# Nanobody replacements at a helical site on a Paracoccus regulator

The site posed a mixed chemical problem: a binder had to cover small nonpolar side chains while accommodating the charged residues and backbone polar groups around them. This largely helical surface belonged to the HTH-type transcriptional regulator MT1864/Rv1816-like C-terminal domain-containing protein from Paracoccus. All structures and binding effects described here were computed, not measured.

Target sequence: MPSATRPGSNICSDAIEAMTSLMDRTGQVPSLAELAKSMSVGEDALRRIFRDEGHLLMVVAENAMILLHDECTRAVVAADAGDPIAQFSALADAYVEWSHNNPREFRFIGSMPAGQFEGNETLTRYEQSIHEVMLRMLARAQSAGAIAEDEDLQLLVAIAHTYAYGVASKMLLGDLARWTPGLSDRDAARAILHGLIERVLR

Starting nanobody: EVQLVESGGGLVQAGESLRLSCAASGSTDSISAMGWYRQPPGKQREGVAAIGDAGGTQYAESVKGRFAISKANAKNTVYLQMNSLRPEDTAVYYCKVLTKRDEYWGQGTQVTVSS

A model of the two together, with the target as the first chain:
């Protein structure tokens, strides 16, 4: 039986997984040589694909953003289109889950200098797609009377994005549960985001 | 603008399988997620399954382990494989897609599961 090819079985996907794993364990960005050693491959094989570890780190960030976008848009399509609270809650839950499951990528993307982020077509394309989904959901909520007609929807997206980033950051620091007795940090993050959504969309 | 056409519905006995298809046409290059809803007789429409552009999936609890969503990106087609069908799965099944600009629905296909 010939070897089955599966998603993530090529050397690029393997390098992304190995880089993420090594960073998670060590707290440091490994060199391509260290990465090749951990993967049991020749360093030249990695260098044919990646110029340096900084390039691979950007590819890791790109992959994480693609996964965030997938989780967010899937959550929105699955939620009740006639219920903006349900759609935004699904989006918030997807963001909390992604942040929880990808803490290194969350921190790397969140700390990236704006020029570096904006210079990357993949990161900006997927971020813009999520942004446009949010604007459309808010526009529908506004047309239905759930949001005041004169509300600035661009500003509201900026508020929601900034608020969600802060909540996820504090969740990863273990800094939310003490404000919400009886809830874990992850459950607190969901409750706090849902609380904002319900107050804005009521 | 995107048009959606569902197919593959029909009458089957409990325990049997059925595969639904939904083909998207028109301005399909901005589709970011696709999903299935159903409306049982006398009830509200409910979500069944969804698949994202990178292949992530999710399911309603009532269908987990029995239904599988998949897609063929080159054909802009989403599928729902429905196994171990039960009478309570009887419904009109609707395809839904999310694009950058809007959400679109198909016309629906009837699935009837007899005991």

Residues were numbered sequentially along each chain, not by an antibody scheme. Each variant was compared with its parent sequence, the best design at that point.

## M34Y

Binder M34, in CDR1, made only marginal contact with target V77. M34Y appeared beneficial to predicted binding and was carried forward. The tyrosine was just as peripheral to V77, so the contacts did not explain the gain.

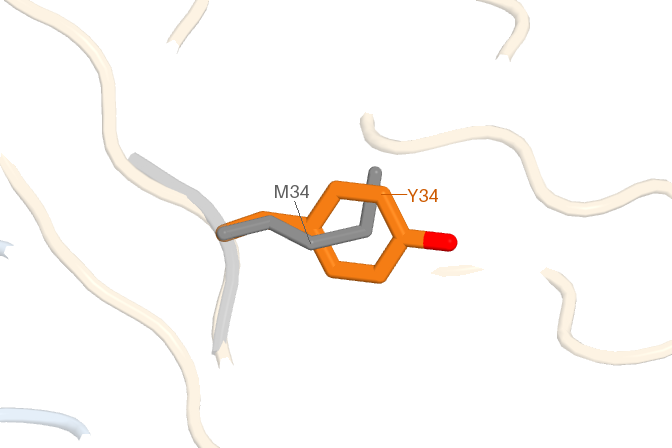
M34Y is shown with the old side chain in gray and the new one in orange, with no target residue (blue in other close-ups) near enough to be drawn. Here and below, any dashes link polar atoms that lie close in one sampled model; the discussion ignores those that don't recur across predictions.

## A54R

Binder A54, in CDR2, lay against target D70 and hydrogen-bonded to it through the backbone. Once A54R was introduced, the nanobody became a much weaker binder in the model, and alanine was kept. The variant could not be placed reliably on the target. Although arginine complements aspartate in charge, it may have been too long for so close an approach.

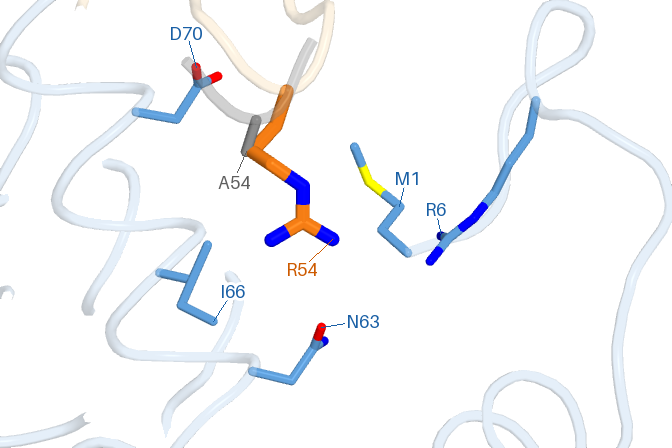
A54R is shown with target M1, R6, N63, I66 and D70.

## A54L

A54L put a branched, nonpolar side chain in place of the same alanine beside target D70. In silico, the variant's affinity declined sharply relative to the parent sequence, and it was discarded. Its binding geometry was uncertain. Since leucine and arginine differ in charge, their shared bulk was the likelier cause.

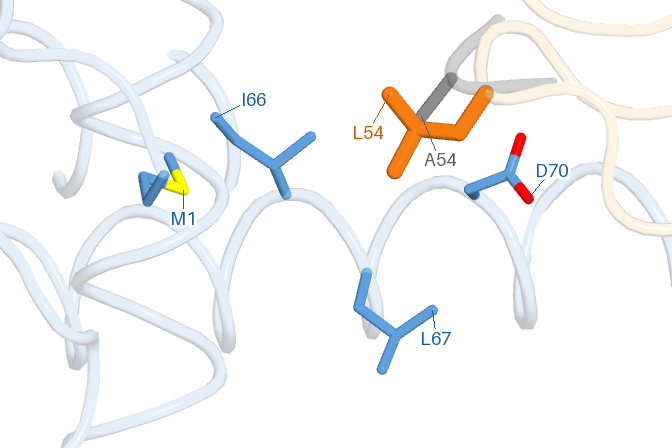
A54L is shown with target M1, I66, L67 and D70.

## L98Y

L98Y replaced the binder's CDR3 leucine, which rested on target T73, V76 and V77. Predicted binding was greatly diminished, and leucine stayed. No dependable complex emerged, possibly because a rigid phenol ring fitted poorly against this compact, mostly aliphatic patch.

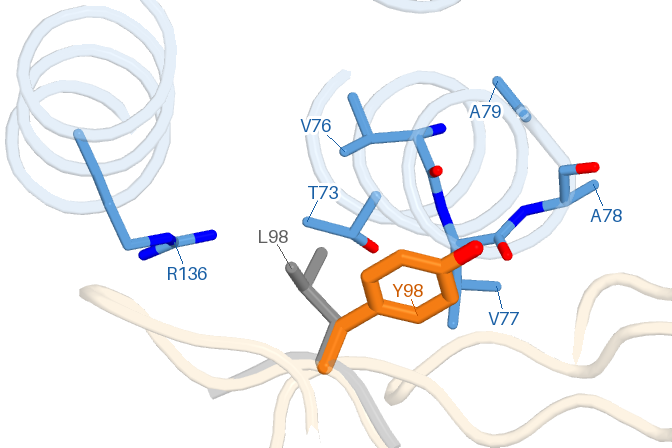
L98Y is overlaid on the parent's pose, with target T73, V76, V77 and R136.

## E103V

Binder E103, in CDR3, formed a hydrogen bond to target Q87. Of the parent sequence and the E103V variant, the better predicted binder was by far the parent, which was retained. The valine's contacts could not be assigned. Its side chain cannot hydrogen-bond, and it also removed a negative charge near target R140; either loss could have mattered.

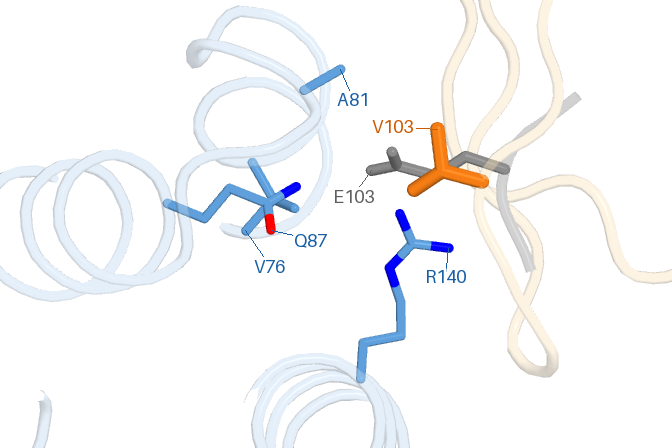
E103V is shown with target V76, A81, Q87 and R140.

## R101Y

Binder R101, in CDR3, only grazed target R136. R101Y appeared inconsequential for computed binding and was not adopted. Tyrosine made similarly faint contact, suggesting that the two arginines had interacted too little for removal of the like charge to help.

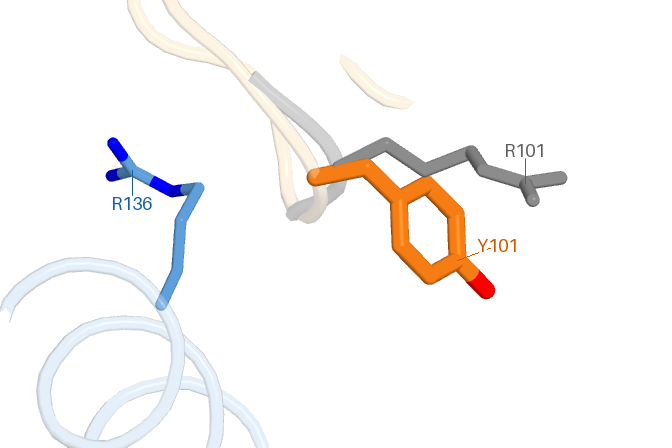
R101Y is shown with target R136.

## G56F

The backbone of binder G56, in CDR2, hydrogen-bonded to target D70 and R74. With G56F introduced, the nanobody was predicted to bind far more weakly, and the replacement was dropped. The model gave no trustworthy orientation. A phenyl ring may have crowded these charged residues while offering them no hydrogen bond.

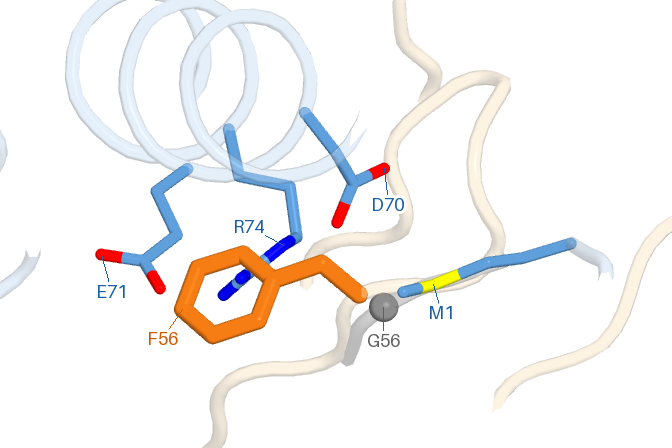
G56F is overlaid on the parent's pose, with target M1, D70, E71 and R74.

## K96R

Binder K96, in CDR3, lay against target V77 and hydrogen-bonded to the backbone of V77 and A79. The K96R variant's computed affinity declined relative to the parent sequence, so lysine remained.

Arginine preserved those interactions and also reached the target's V76 backbone and A81, while binder Y37 gained contact with V77. However, its positive charge lay near target R140, and binder E103 lost its hydrogen bond to target Q87. Repulsion and the lost bond plausibly outweighed the additions.

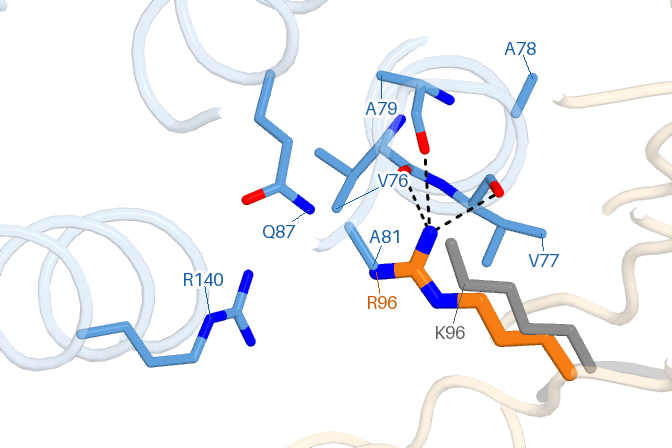
K96R is shown with target V76, V77, A79, A81, Q87 and R140.

## T99S

T99S removed a methyl group from a binder CDR3 residue that only brushed target R136. Modelled binding was essentially unaffected, and threonine was kept. Serine remained at the fringe of R136, and binder T57 lost its backbone hydrogen bond to target R74. Neither that bond nor the methyl group seemed to contribute much.

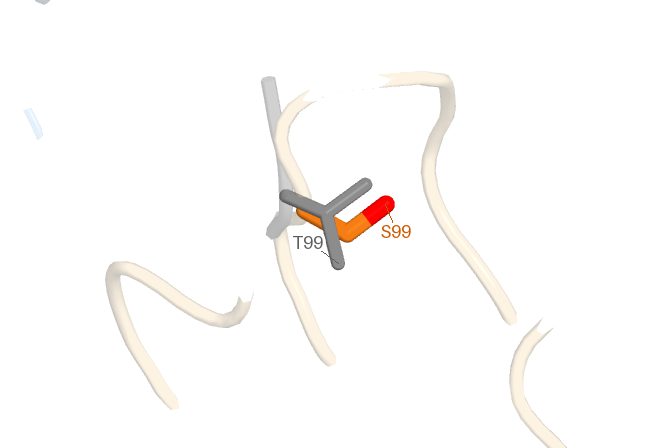
T99S is shown with no target residue close enough to be drawn.

## G55D

In the parent sequence, binder G55 in CDR2 made slight contact with target D70. Between that sequence and the G55D variant, the prediction strongly favored the parent, which was kept. The variant's placement was unresolved. A carboxylate near D70 may have been repelled, or the loop may have needed glycine's conformational freedom.

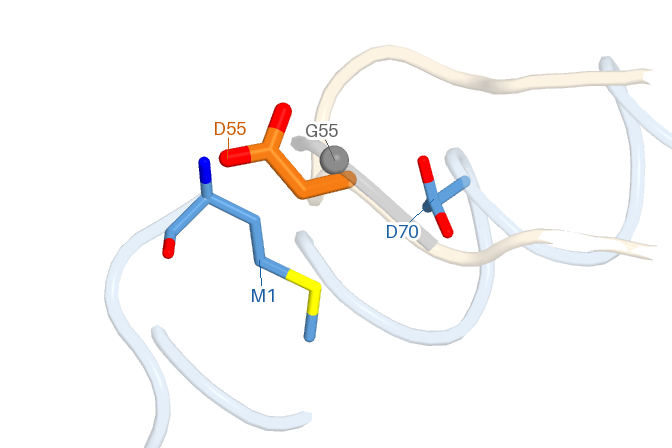
G55D is overlaid on the parent's pose, with target M1 and D70.

## L98F

L98F exchanged the binder leucine covering target T73, V76 and V77 for phenylalanine. It appeared highly detrimental to predicted binding and was rejected. No reliable contacts were obtained. Because phenylalanine lacks tyrosine's hydroxyl, the result pointed to the ring itself as the difficulty.

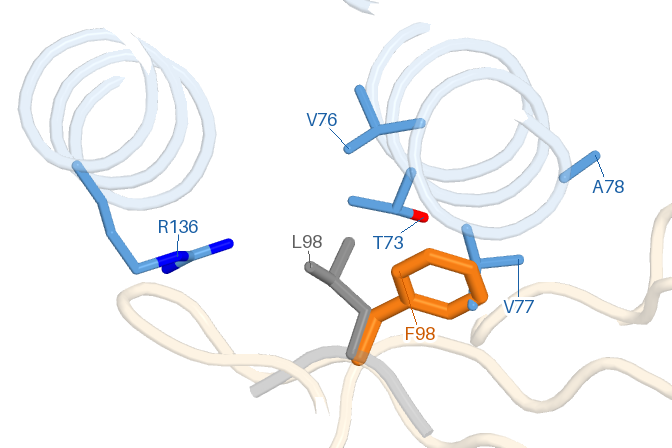
L98F is overlaid on the parent's pose, with target T73, V76, V77, A78 and R136.

## L98W

L98W substituted a still larger ring for the binder leucine on target T73, V76 and V77. Once it was introduced, the nanobody became a far weaker predicted binder, and leucine again stayed. The bound arrangement was uncertain, consistent with a space unsuited to aromatic side chains.

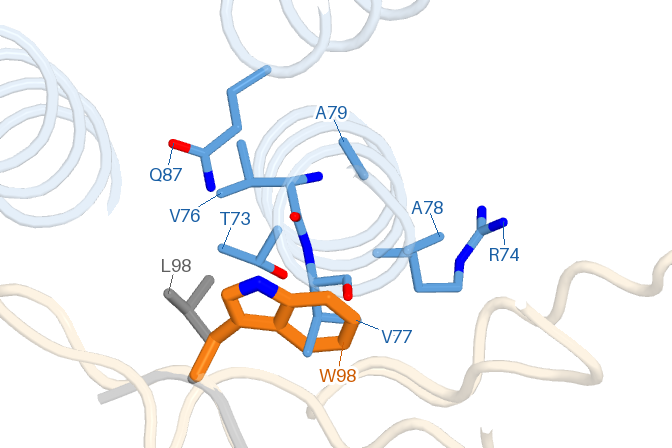
L98W is overlaid on the parent's pose, with target T73, R74, V76, V77 and Q87.

## G55Y

G55Y added a large neutral side chain to the binder glycine at the edge of target D70. In silico, affinity fell far below that of the parent sequence, and the variant was set aside. It adopted no well-defined position. Together with G55D, this suggested a limit on space or backbone geometry rather than charge alone.

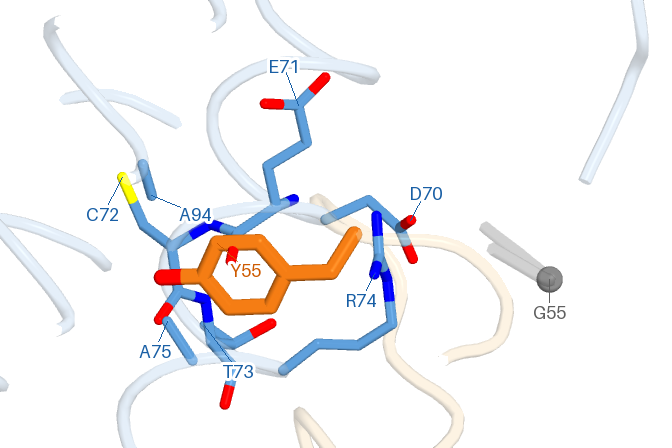
G55Y is overlaid on the parent's pose, with target D70, E71, T73 and R74.

## G35D

G35D altered a binder CDR1 glycine that scarcely reached target V77. Computed binding was severely diminished, and glycine was retained. The complex could not be modelled with confidence. Aspartate may have forced both extra volume and a poorly solvated charge against the nonpolar valine.

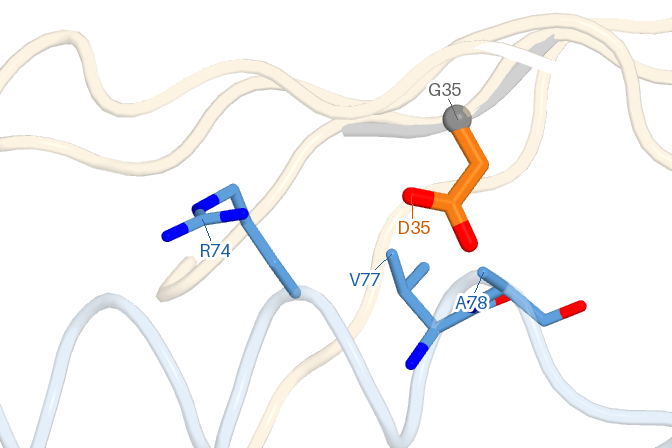
G35D is overlaid on the parent's pose, with target R74, V77 and A78.

## G56S

G56S gave a small polar side chain to the binder glycine whose backbone bonded to target D70 and R74. Of the two sequences, the variant was the better predicted binder and became the parent.

Serine kept the backbone bond to D70 and formed side-chain hydrogen bonds to D70 and R74, although the backbone bonds from binder positions 56 and 57 to R74 were lost. Its hydroxyl probably suited this charged pair while fitting where phenylalanine had not.

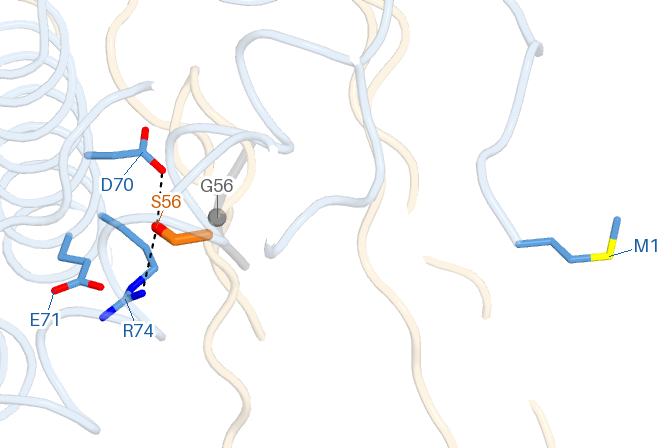
G56S is shown with target M1, D70, E71 and R74.

## S32L

Binder S32, in CDR1, contacted target T73 and made a backbone hydrogen bond to it. S32L appeared beneficial to modelled binding and was carried forward. Leucine still rested against T73, but the hydrogen bond was absent. Greater nonpolar coverage may have compensated, though the contacts alone did not establish this.

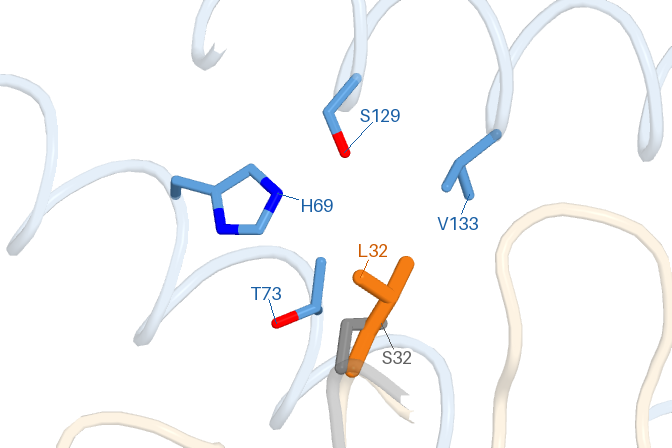
S32L is shown with target H69, T73, S129 and V133.

## L98I

L98I replaced the binder leucine on target T73, V76 and V77 with its isomer. The nanobody became neither a tighter nor a weaker predicted binder, so leucine was kept. Isoleucine covered the same residues, suggesting that similar aliphatic volume sufficed. Binder K100 gained contact with target S129 and E132, including a salt bridge to E132, without evident net benefit.

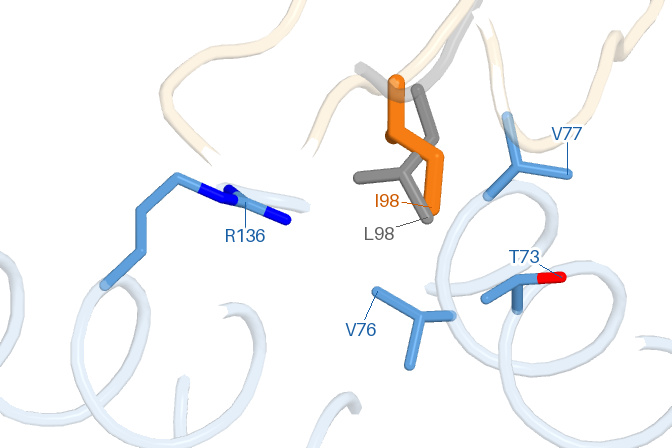
L98I is shown with target T73, V76, V77 and R136.

## S32L/M34Y/G56S

The best design combined S32L/M34Y/G56S. It was predicted to bind far better than the starting nanobody, and its interface was modelled with confidence.

Final sequence: EVQLVESGGGLVQAGESLRLSCAASGSTDSILAYGWYRQPPGKQREGVAAIGDAGSTQYAESVKGRFAISKANAKNTVYLQMNSLRPEDTAVYYCKVLTKRDEYWGQGTQVTVSS

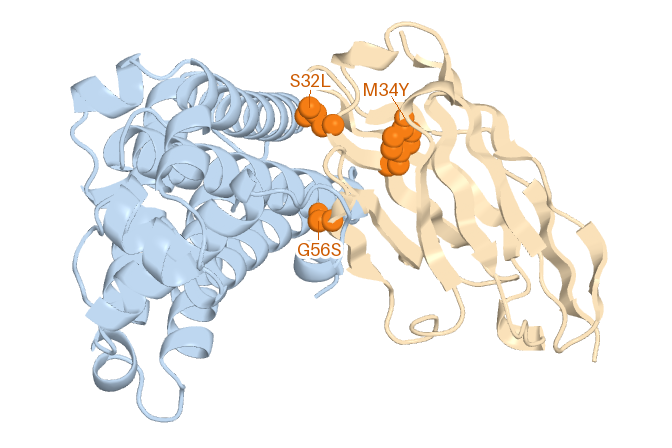
The final complex is shown with the target in pale blue, the binder in pale orange and the S32L/M34Y/G56S side chains as orange spheres.

## What the predictions favored

The predictions favored aliphatic coverage of target T73, V76 and V77, supplied by binder L32, A33 and either leucine or isoleucine at 98. At target D70 and R74, they favored a compact CDR2 that bonded through its backbone, with A54, G55 and a small hydroxyl side chain at 56. Tyrosine was preferred to methionine at binder position 34 despite little direct contact.

Polar anchors completed the modelled interface: binder K96 bonded to the target backbone at V77 and A79, and binder E103 paired with target Q87 and R140. Binder Y37 bonded to the same stretch of backbone and Q58 to target R74, although these, like A33, were never varied.

The replacements to avoid in the binder, according to the predictions, were aromatic rings at 98, bulky side chains at 54 or 56, aspartate or tyrosine at 55, aspartate at 35, arginine at 96 and valine in place of the carboxylate at 103.